# Reshaping a nanobody against a tetratricopeptide repeat protein

The target is a tetratricopeptide repeat protein from Enterobacteriaceae, possibly just one domain of it: CWTKGTRSVMLDTAVKDCTRAIELSEDTSGPLDSRAMVWFRLGRFEDALADLDAVLAAEPGQAASRFLRAVVLQQLRRDAEAASELKIARRITPSV

The starting binder is a 112-residue nanobody: EVQLVESGGGLVQAGGSLRLSCVASGIITDDSFLAWYRQPPGNERDWVATIFGGLILYADSVKGRFTVSRDNAKNTLYLQMNSLEPEDTATYYCWDFFKEIWGQGTLVTVSS

The predicted pose of the binder on its target:
Amino acid sequence: CWTKGTRSVMLDTAVKDCTRAIELSEDTSGPLDSRAMVWFRLGRFEDALADLDAVLAAEPGQAASRFLRAVVLQQLRRDAEAASELKIARRITPSV
Amino acid sequence: EVQLVESGGGLVQAGGSLRLSCVASGIITDDSFLAWYRQPPGNERDWVATIFGGLILYADSVKGRFTVSRDNAKNTLYLQMNSLEPEDTATYYCWDFFKEIWGQGTLVTVSS
């Protein structure tokens, strides 16, 4: 569902694809992370935040989601929360 | 198949500058989700900076001294390091969050 989220593509279709993948999956972290990125591209920051909260509740150590959440919080002018998120994110080394 | 290759490391005096490059074998776009990490000798890898779209986040310890940039035409991510300090000594790695790959690293040594 992420590949449709690029510039000049149908972002509404990408949201629908990610939503369907969430409904079908037992492990929804990947599709939720993808939908959060599409929401971010659409300027739907509160929707992006909700999806990232769900990812991080299940996988607190997901570095990409932490960094994206910090970016989303900055867009919402919630700078103190963004700074706290960055402190957490910078301690997470992605596994190989 | 997909690889990231860092270069530009070396020995530099405190206060000096270096520019690191990370060349991707795949395509880099505005939607790429990339980062620089560093591993000081005897320590764990530590986050330096992240770039996603037009937004760049820096660790407090490097803010104002390091600058990340991206050249999509060359599939290259850059790290311009100015005002280097001995504590910046580390192996520097680039990371791609979507492809989940590390580069092999480039060593930066900052002498006092």
């Amino acid at each position: 569902c992420w590949t449709k989220g690029t510039r000049s593509v149908m972002l509404d279709t990408a949201v629908k694809d990610c939503t369907r993948a969430i409904e079908l999956s037992e492990d929804t972290s990947g599709p939720l992370d993808s939908r959060a990125m599409v929401w971010f591209r659409l300027g739907r920051f509160e929707d992006a935040l909700a999806d990232l909260d769900a990812v991080l509740a299940a996988e607190p150590g997901q570095a990409a989601s932490r960094f994206l959440r910090a970016v989303v919080l900055q867009q919402l002018r919630r700078d103190a929360e963004a700074a706290s998120e960055l402190k957490i994110a910078r301690r997470i080394t992605p596994s190989v | 198949e997909v690889q990231l290759v860092e270069s530009g490391g070396g020995l530099v005096q405190a206060g000096g500058s270096l520019r690191l490059s990370c060349v991707a074998s795949g395509i880099i776009t505005d939607d790429s989700f990339l980062a620089w990490y560093r591993q000081p000798p005897g320590n764990e890898r530590d986050w330096v900076a992240t770039i996603f779209g037009g937004l760049i986040l820096y660790a407090d310890s490097v803010k104002g001294r390091f600058t990340v940039s991206r050249d999509n035409a060359k599939n290259t991510l850059y790290l311009q390091m100015n005002s280097l300090e001995p504590e910046d000594t580390a192996t520097y790695y680039c990371w791609d969050f979507f492809k989940e790959i590390w580069g092999q690293g480039t060593l930066v040594t900052v002498s006092s």

The site is mostly helical. Target M37, F40, A64, F67, L68, V71 and L86 offer nonpolar surface, alongside charged D33, R41 and R90 and a loop running from I92 to V96. The nanobody meets it with all three CDR loops and part of its framework.

Every structure and binding effect here comes from computation, and none has been measured at the bench. Numbering is sequential along each chain, without an antibody scheme. Replacements are always in the binder, and each variant is compared with the parent sequence, the best design so far.

## 1. L57A and F97L

Q: What happens when L57A and F97L shrink two side chains?

A: Predicted affinity falls. In the parent sequence, binder L57 in CDR2 touches target V71, while F97 in CDR3 covers target A63, A64 and F67. The variant cannot be placed reliably. Lost nonpolar bulk is a plausible cause, though either replacement could be responsible.

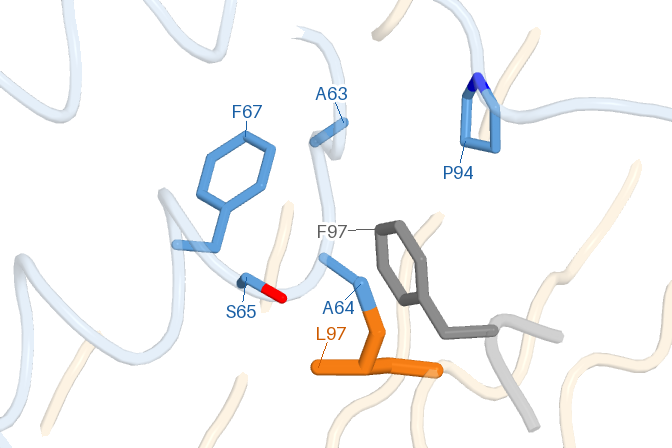
F97L near target A63, A64 and F67, with the old side chain gray, the new one orange and target residues blue. The close-ups each come from a single predicted structure, whose polar contacts are dashed; the text counts only contacts that most of the models share.

## 2. G53Q

Q: Does adding a side chain in CDR2 with G53Q matter?

A: Predicted affinity hardly moves. The glycine has no lasting contact, and glutamine reaches target F40, but that extra touch brings no clear benefit.

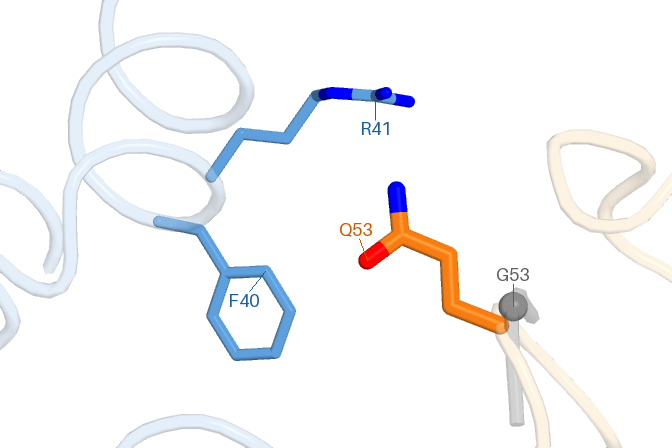
G53Q beside target F40 and R41.

## 3. W95Y

Q: How does W95Y in CDR3 compare?

A: It is level with the parent sequence by the score. Both rings rest against target P94, and tyrosine seems large enough to cover that proline.

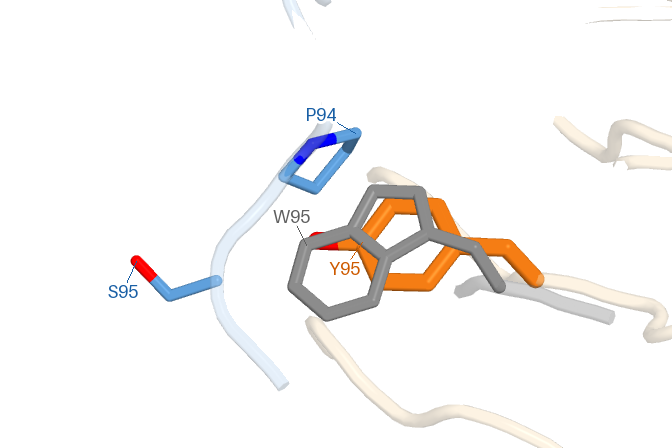
W95Y beside target P94 and S95.

## 4. F33W and W95E

Q: What comes of pairing F33W with W95E?

A: Predicted affinity is lower. Binder F33 in CDR1 had lain against target M37, A64 and F67, and W95 against target P94. No trustworthy binding geometry emerges. Tryptophan may crowd the helices, or charged glutamate may suit the proline poorly.

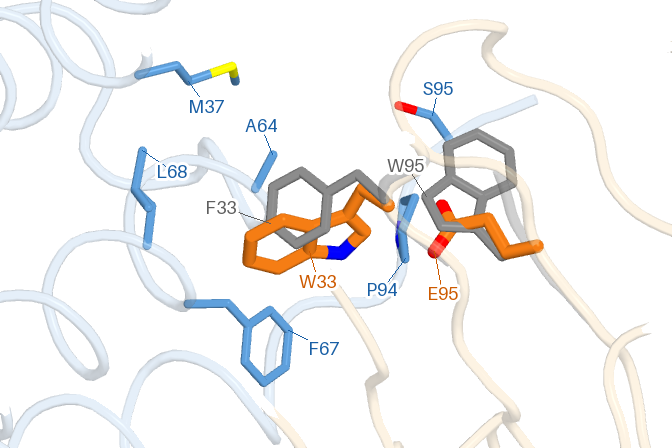
F33W and W95E laid onto the earlier pose, near target M37, A64, F67 and P94.

## 5. F52M and F97V

Q: Can F52M and F97V stand in for two aromatic rings?

A: The variant is inferior by the score. It removes the CDR2 ring against target F40 and L68 and the CDR3 ring against target A63, A64 and F67. Its placement is uncertain, so the need for broad, flat side chains is only an inference.

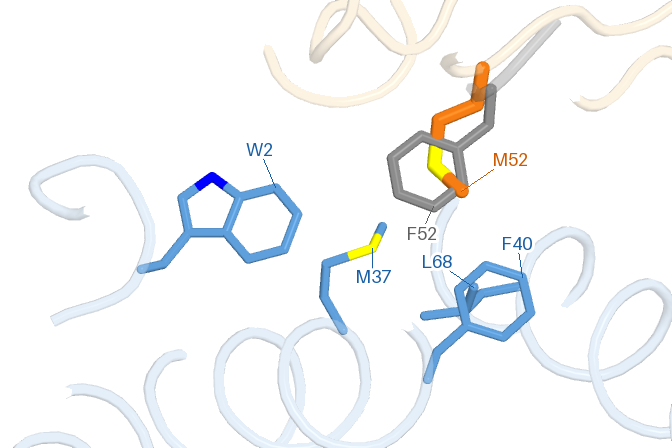
F52M near target M37, F40 and L68.

## 6. L55F

Q: What does a ring in CDR2, through L55F, do?

A: Predicted affinity rises, and this becomes the parent sequence. Leucine touches target F40 and V71. Phenylalanine keeps both and extends to target Q75, probably covering more of the helical surface.

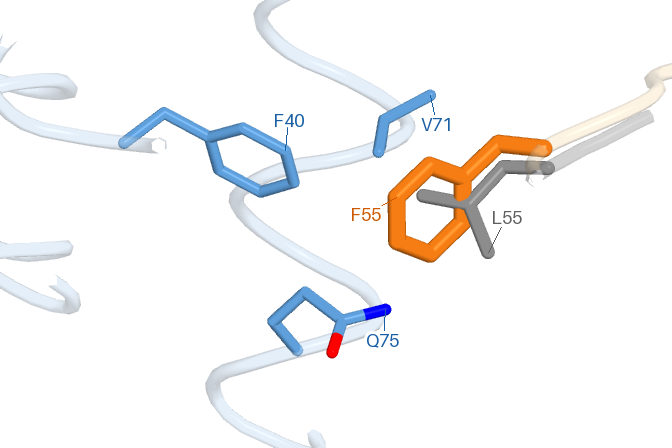
L55F with target F40, V71 and Q75.

## 7. T50L

Q: How does the nonpolar replacement T50L fare in CDR2?

A: Predicted affinity is about the same, and threonine stays. Either residue touches target F67. With leucine, binder F33 loses target F67 and L68, and binder L57 loses target L86, which may offset any gain.

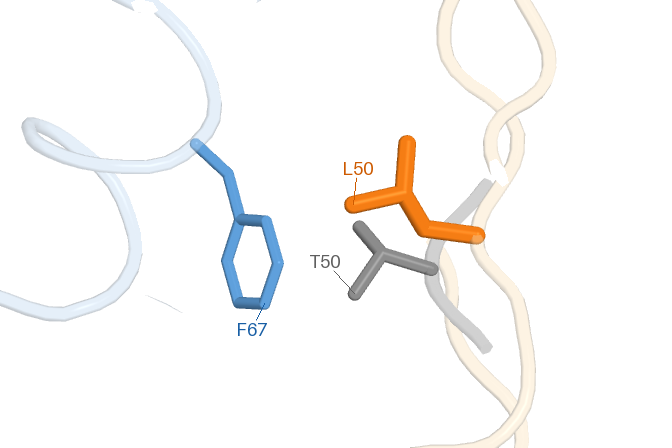
T50L beside target F67.

## 8. F55I and L57A

Q: What follows from F55I with L57A?

A: Predicted affinity falls. Binder F55 had spanned target F40, V71 and Q75, and L57 had met target F67, V71 and L86. The model finds no dependable arrangement, perhaps because both side chains around target V71 shrink together.

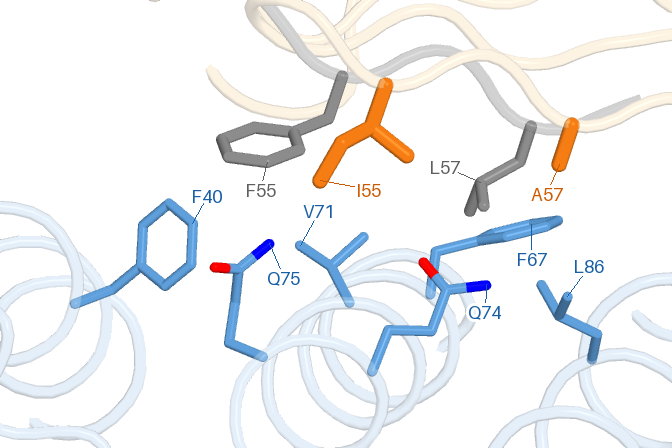
F55I and L57A near target F40, F67, V71 and L86.

## 9. F97L and F98N

Q: How does CDR3 respond to F97L and F98N?

A: This variant is inferior by the score, and it docks differently. The original rings covered target A63, A64 and F67 (from binder 97) and W2 and M37 (from binder 98). Now leucine sits by target A82, A83 and L86, while asparagine only grazes target L86 and R90. The rings may together help fix the nanobody's orientation.

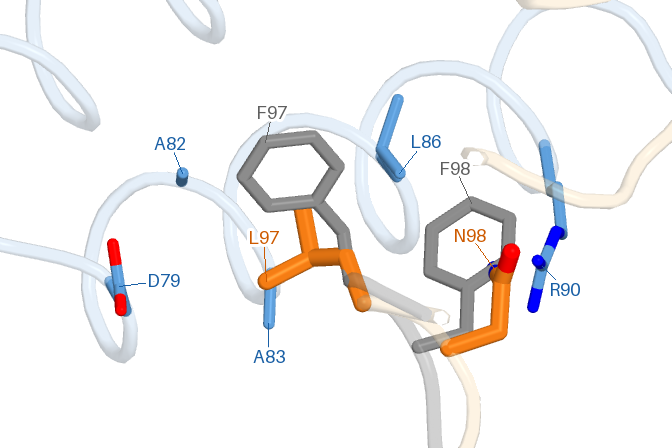
F97L and F98N near target A82, A83, L86 and R90, with the old binder laid onto the new pose.

## 10. W95M

Q: What if W95M swaps a ring for a flexible chain?

A: Predicted affinity holds steady, and the parent sequence is kept. Methionine still touches target P94, while binder F97 trades target A63 for P94. Nonpolar cover seems to be enough here, even without a ring.

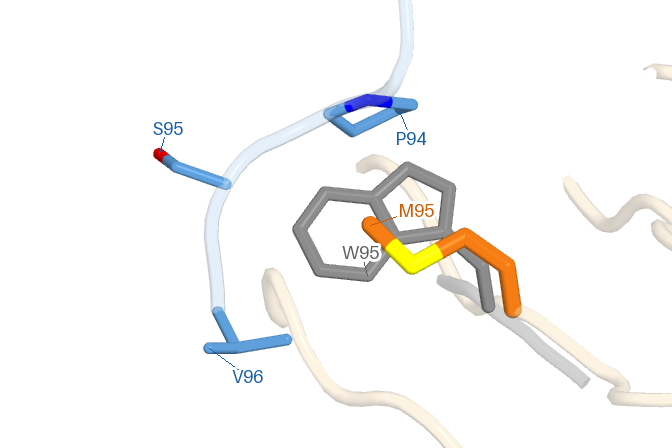
W95M beside target P94, S95 and V96.

## 11. G53Q and W95Y

Q: What do G53Q and W95Y do together?

A: Predicted affinity is higher, and both are carried forward. Binder Q53 reaches target F40, and Y95 stays against target P94. Framework W102 gains a hydrogen bond to the backbone of target S95, while binder F52 loses target M37. Each replacement was neutral alone, before L55F, and the contacts do not clearly explain the joint gain.

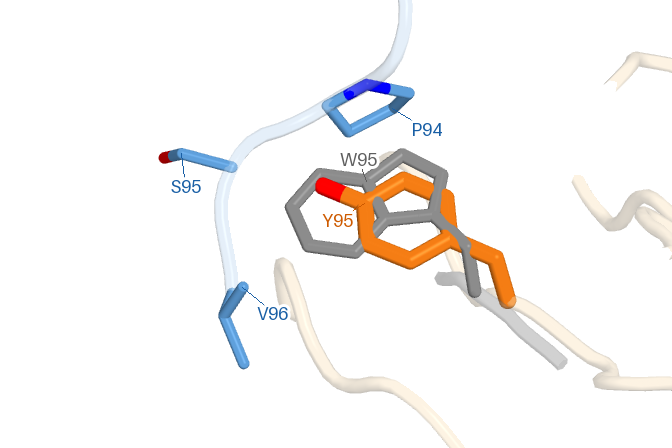
W95Y with target P94, S95 and V96.

## 12. F52W, I56P and F98Y

Q: What is the effect of F52W, I56P and F98Y?

A: The variant is superior by the score and becomes the parent sequence. Binder W52 adds target M37 to F40 and L68. Binder Y98 gives up target W2 but keeps M37 and hydrogen-bonds to D33, which phenylalanine's side chain cannot do. Position 56 has no persistent contact either way.

Elsewhere, binder W47 gains target L86, binder F97 gains target P94, and binder Q53 leaves target F40. The wider ring and new hydroxyl may both help, but neither is tested alone.

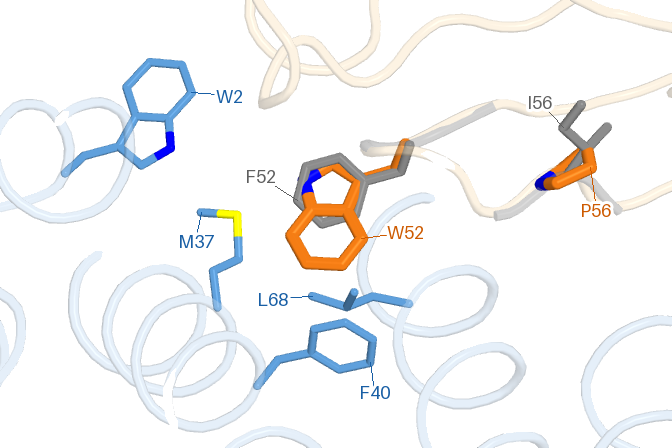
F52W and I56P, with target M37, F40 and L68.

## 13. F33W, L57Y and Y98N

Q: Where do F33W, L57Y and Y98N lead?

A: Predicted affinity falls sharply, with no credible placement for the binder. Larger rings replace binder F33 and L57, which both touched target F67, and might crowd it. Asparagine also removes the tyrosine that linked target M37 and D33. These effects cannot be separated.

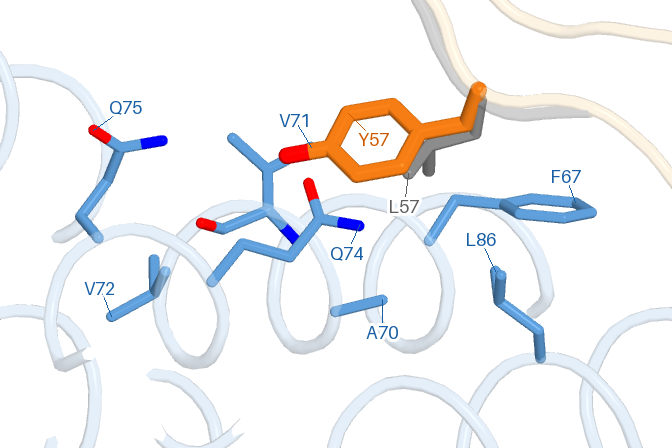
L57Y laid onto the earlier pose, near target F67, V71 and L86.

## 14. D31Q, F55V and F97V

Q: How do D31Q, F55V and F97V fare as a set?

A: Predicted affinity is much lower. Binder Q31 in CDR1 touches target T6 and R41 but lacks aspartate's salt bridge to R41. Binder V55 retains only target V71, and V97 only target A64. Neighbors pick up contacts, including binder W52 with target V71, yet apparently cannot make up for the missing rings.

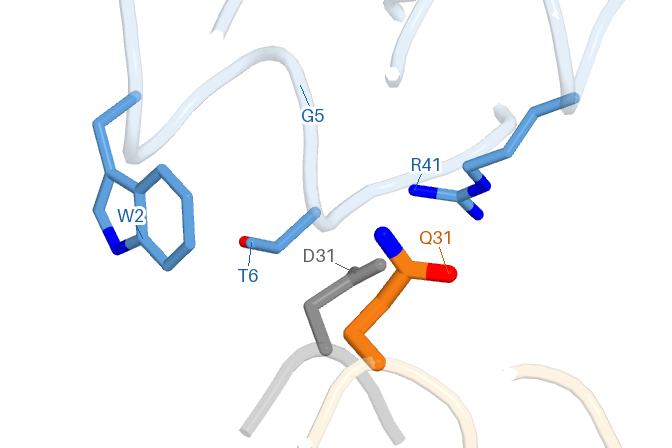
D31Q near target W2, T6 and R41.

## 15. W52F and F55S

Q: What results from W52F with F55S?

A: The variant is inferior by the score. Binder F52 keeps tryptophan's partners, target M37, F40 and L68. Binder S55 hydrogen-bonds to target Q75 but leaves F40 and V71. Although binder Q53 now meets target F40 and R41, the polar bond is probably a poor exchange for nonpolar cover.

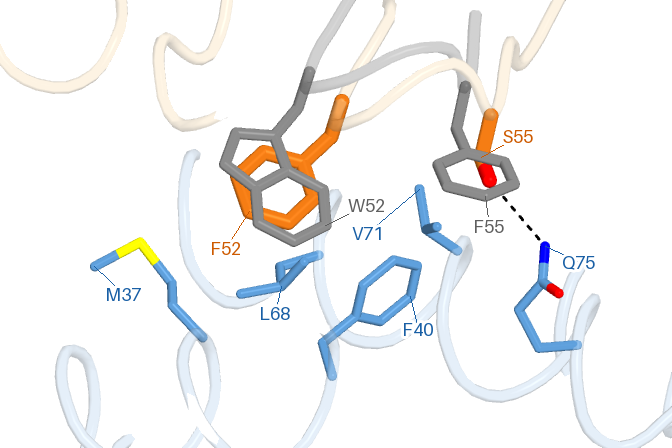
W52F and F55S with target M37, F40, L68, V71 and Q75.

## 16. T50I

Q: Does T50I behave like T50L?

A: No, predicted affinity falls. Isoleucine still touches target F67, but binder L57 loses that ring. Extra bulk close to the backbone may disturb neighbors more than leucine does, though the contacts leave the difference unexplained.

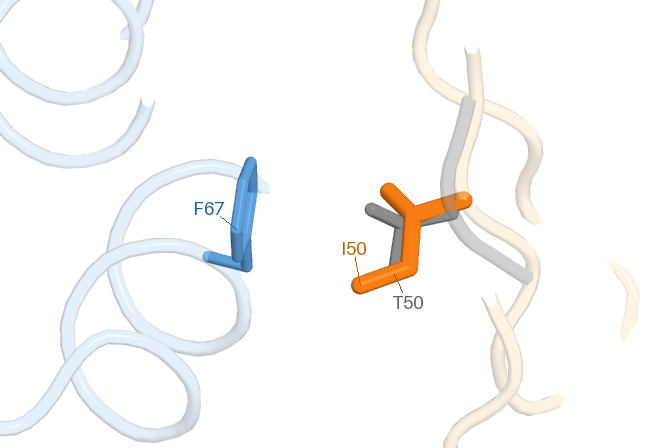
T50I beside target F67.

## 17. D31N, L57I and Y95S

Q: What happens with D31N, L57I and Y95S?

A: Predicted affinity falls steeply. Binder N31 loses the salt bridge to target R41, touching target W2, T6 and M37 instead. Binder I57 holds target V71 and L86 but misses F67, and S95 scarcely reaches target P94. Framework hydrogen bonds to the target loop also rearrange. Thinner cover of F67 and P94 is a plausible cause.

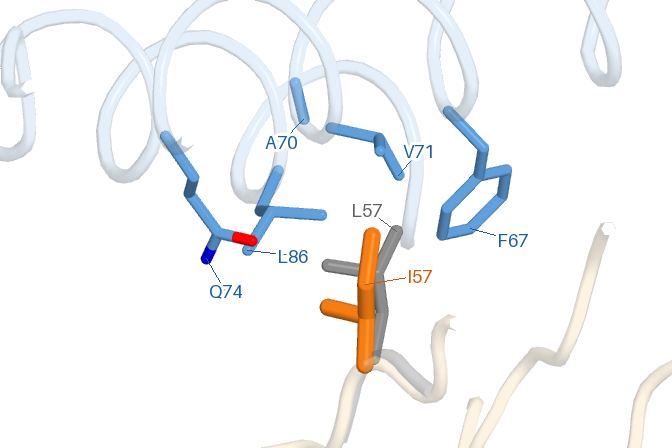
L57I near target F67, V71 and L86.

## 18. D31Q and F33M

Q: How does CDR1 take D31Q with F33M?

A: Predicted affinity rises, and both join the parent sequence. Binder Q31 gives up the salt bridge to target R41, keeps target T6, and now touches target W2 and hydrogen-bonds to its backbone. Binder M33 retains phenylalanine's partners, target A64, F67 and L68.

Binder W52, L57 and Y98 also gain target V71, A70 and A64, respectively. Flexible methionine may let the surfaces settle closer, but the credit belongs to the pair. D31Q also appears in variant 14, so its effect needs to be read alongside its companions.

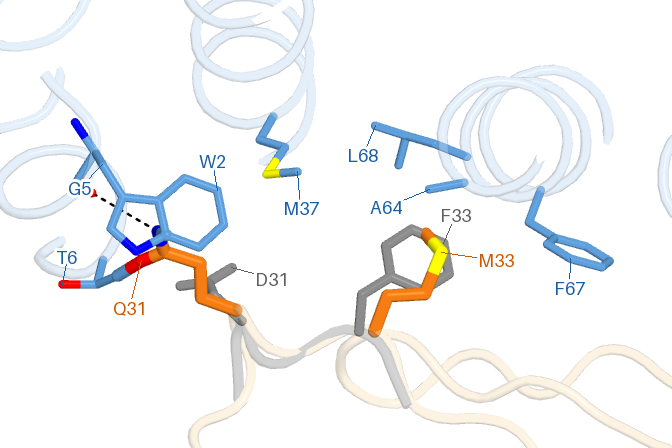
D31Q and F33M with target W2, T6, A64, F67 and L68.

## 19. F97D

Q: What does a charge in CDR3, through F97D, do?

A: The variant is far inferior by the score. Phenylalanine bridges target A64, F67 and P94, whereas aspartate only brushes A64. Binder R45, W52 and Y98 lose contacts too. A short, charged side chain likely leaves this nonpolar patch unfilled and is costly to strip of water.

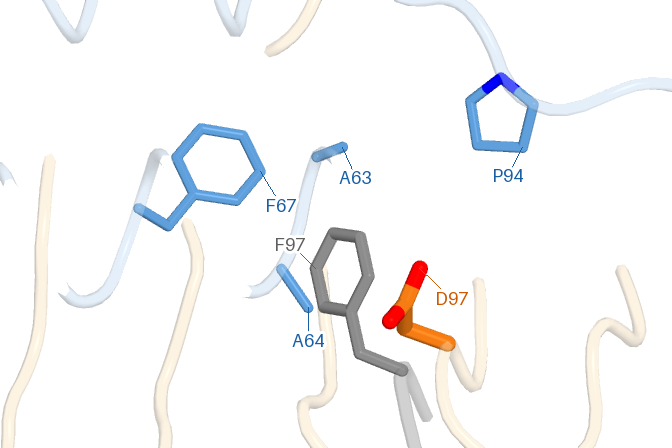
F97D near target A64, F67 and P94.

## What this target wants

The best design is variant 18, with predicted affinity far higher than the start and a confidently modelled interface. It carries D31Q, F33M, F52W, G53Q, L55F, I56P, W95Y and F98Y.

Its sequence is: EVQLVESGGGLVQAGGSLRLSCVASGIITDQSMLAWYRQPPGNERDWVATIWQGFPLYADSVKGRFTVSRDNAKNTLYLQMNSLEPEDTATYYCYDFYKEIWGQGTLVTVSS

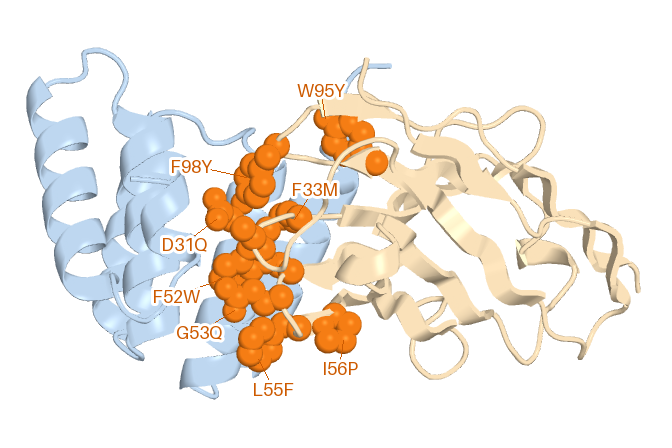
The final complex, with the target pale blue, the binder pale orange and side chains that differ from the start as orange spheres.

The predictions favor broad nonpolar cover of the helices. Binder F97 over target A64, F67 and P94, and F55 over target F40, V71 and Q75, have the clearest support from single replacements. Around them, the best design uses binder W52, L57 and M33, with a small T50 beside target F67.

At the edges, the predictions favor a sizeable, largely nonpolar residue at binder 95 against target P94. Binder Y98 and Q31, each gained alongside other replacements, supply hydrogen bonds to target D33 and the backbone of W2. The unchanged framework contributes too: W47 lies against target F67, L86 and R90, D46 forms a salt bridge with R90, and Y37, R45 and W102 hold the target loop.

The predictions argue against aspartate at binder 97 and isoleucine at 50. With less certainty, since these come only in combinations, they also disfavor shrinking 55 or 97, replacing L57, tryptophan at 33, glutamate or serine at 95, and asparagine at 98.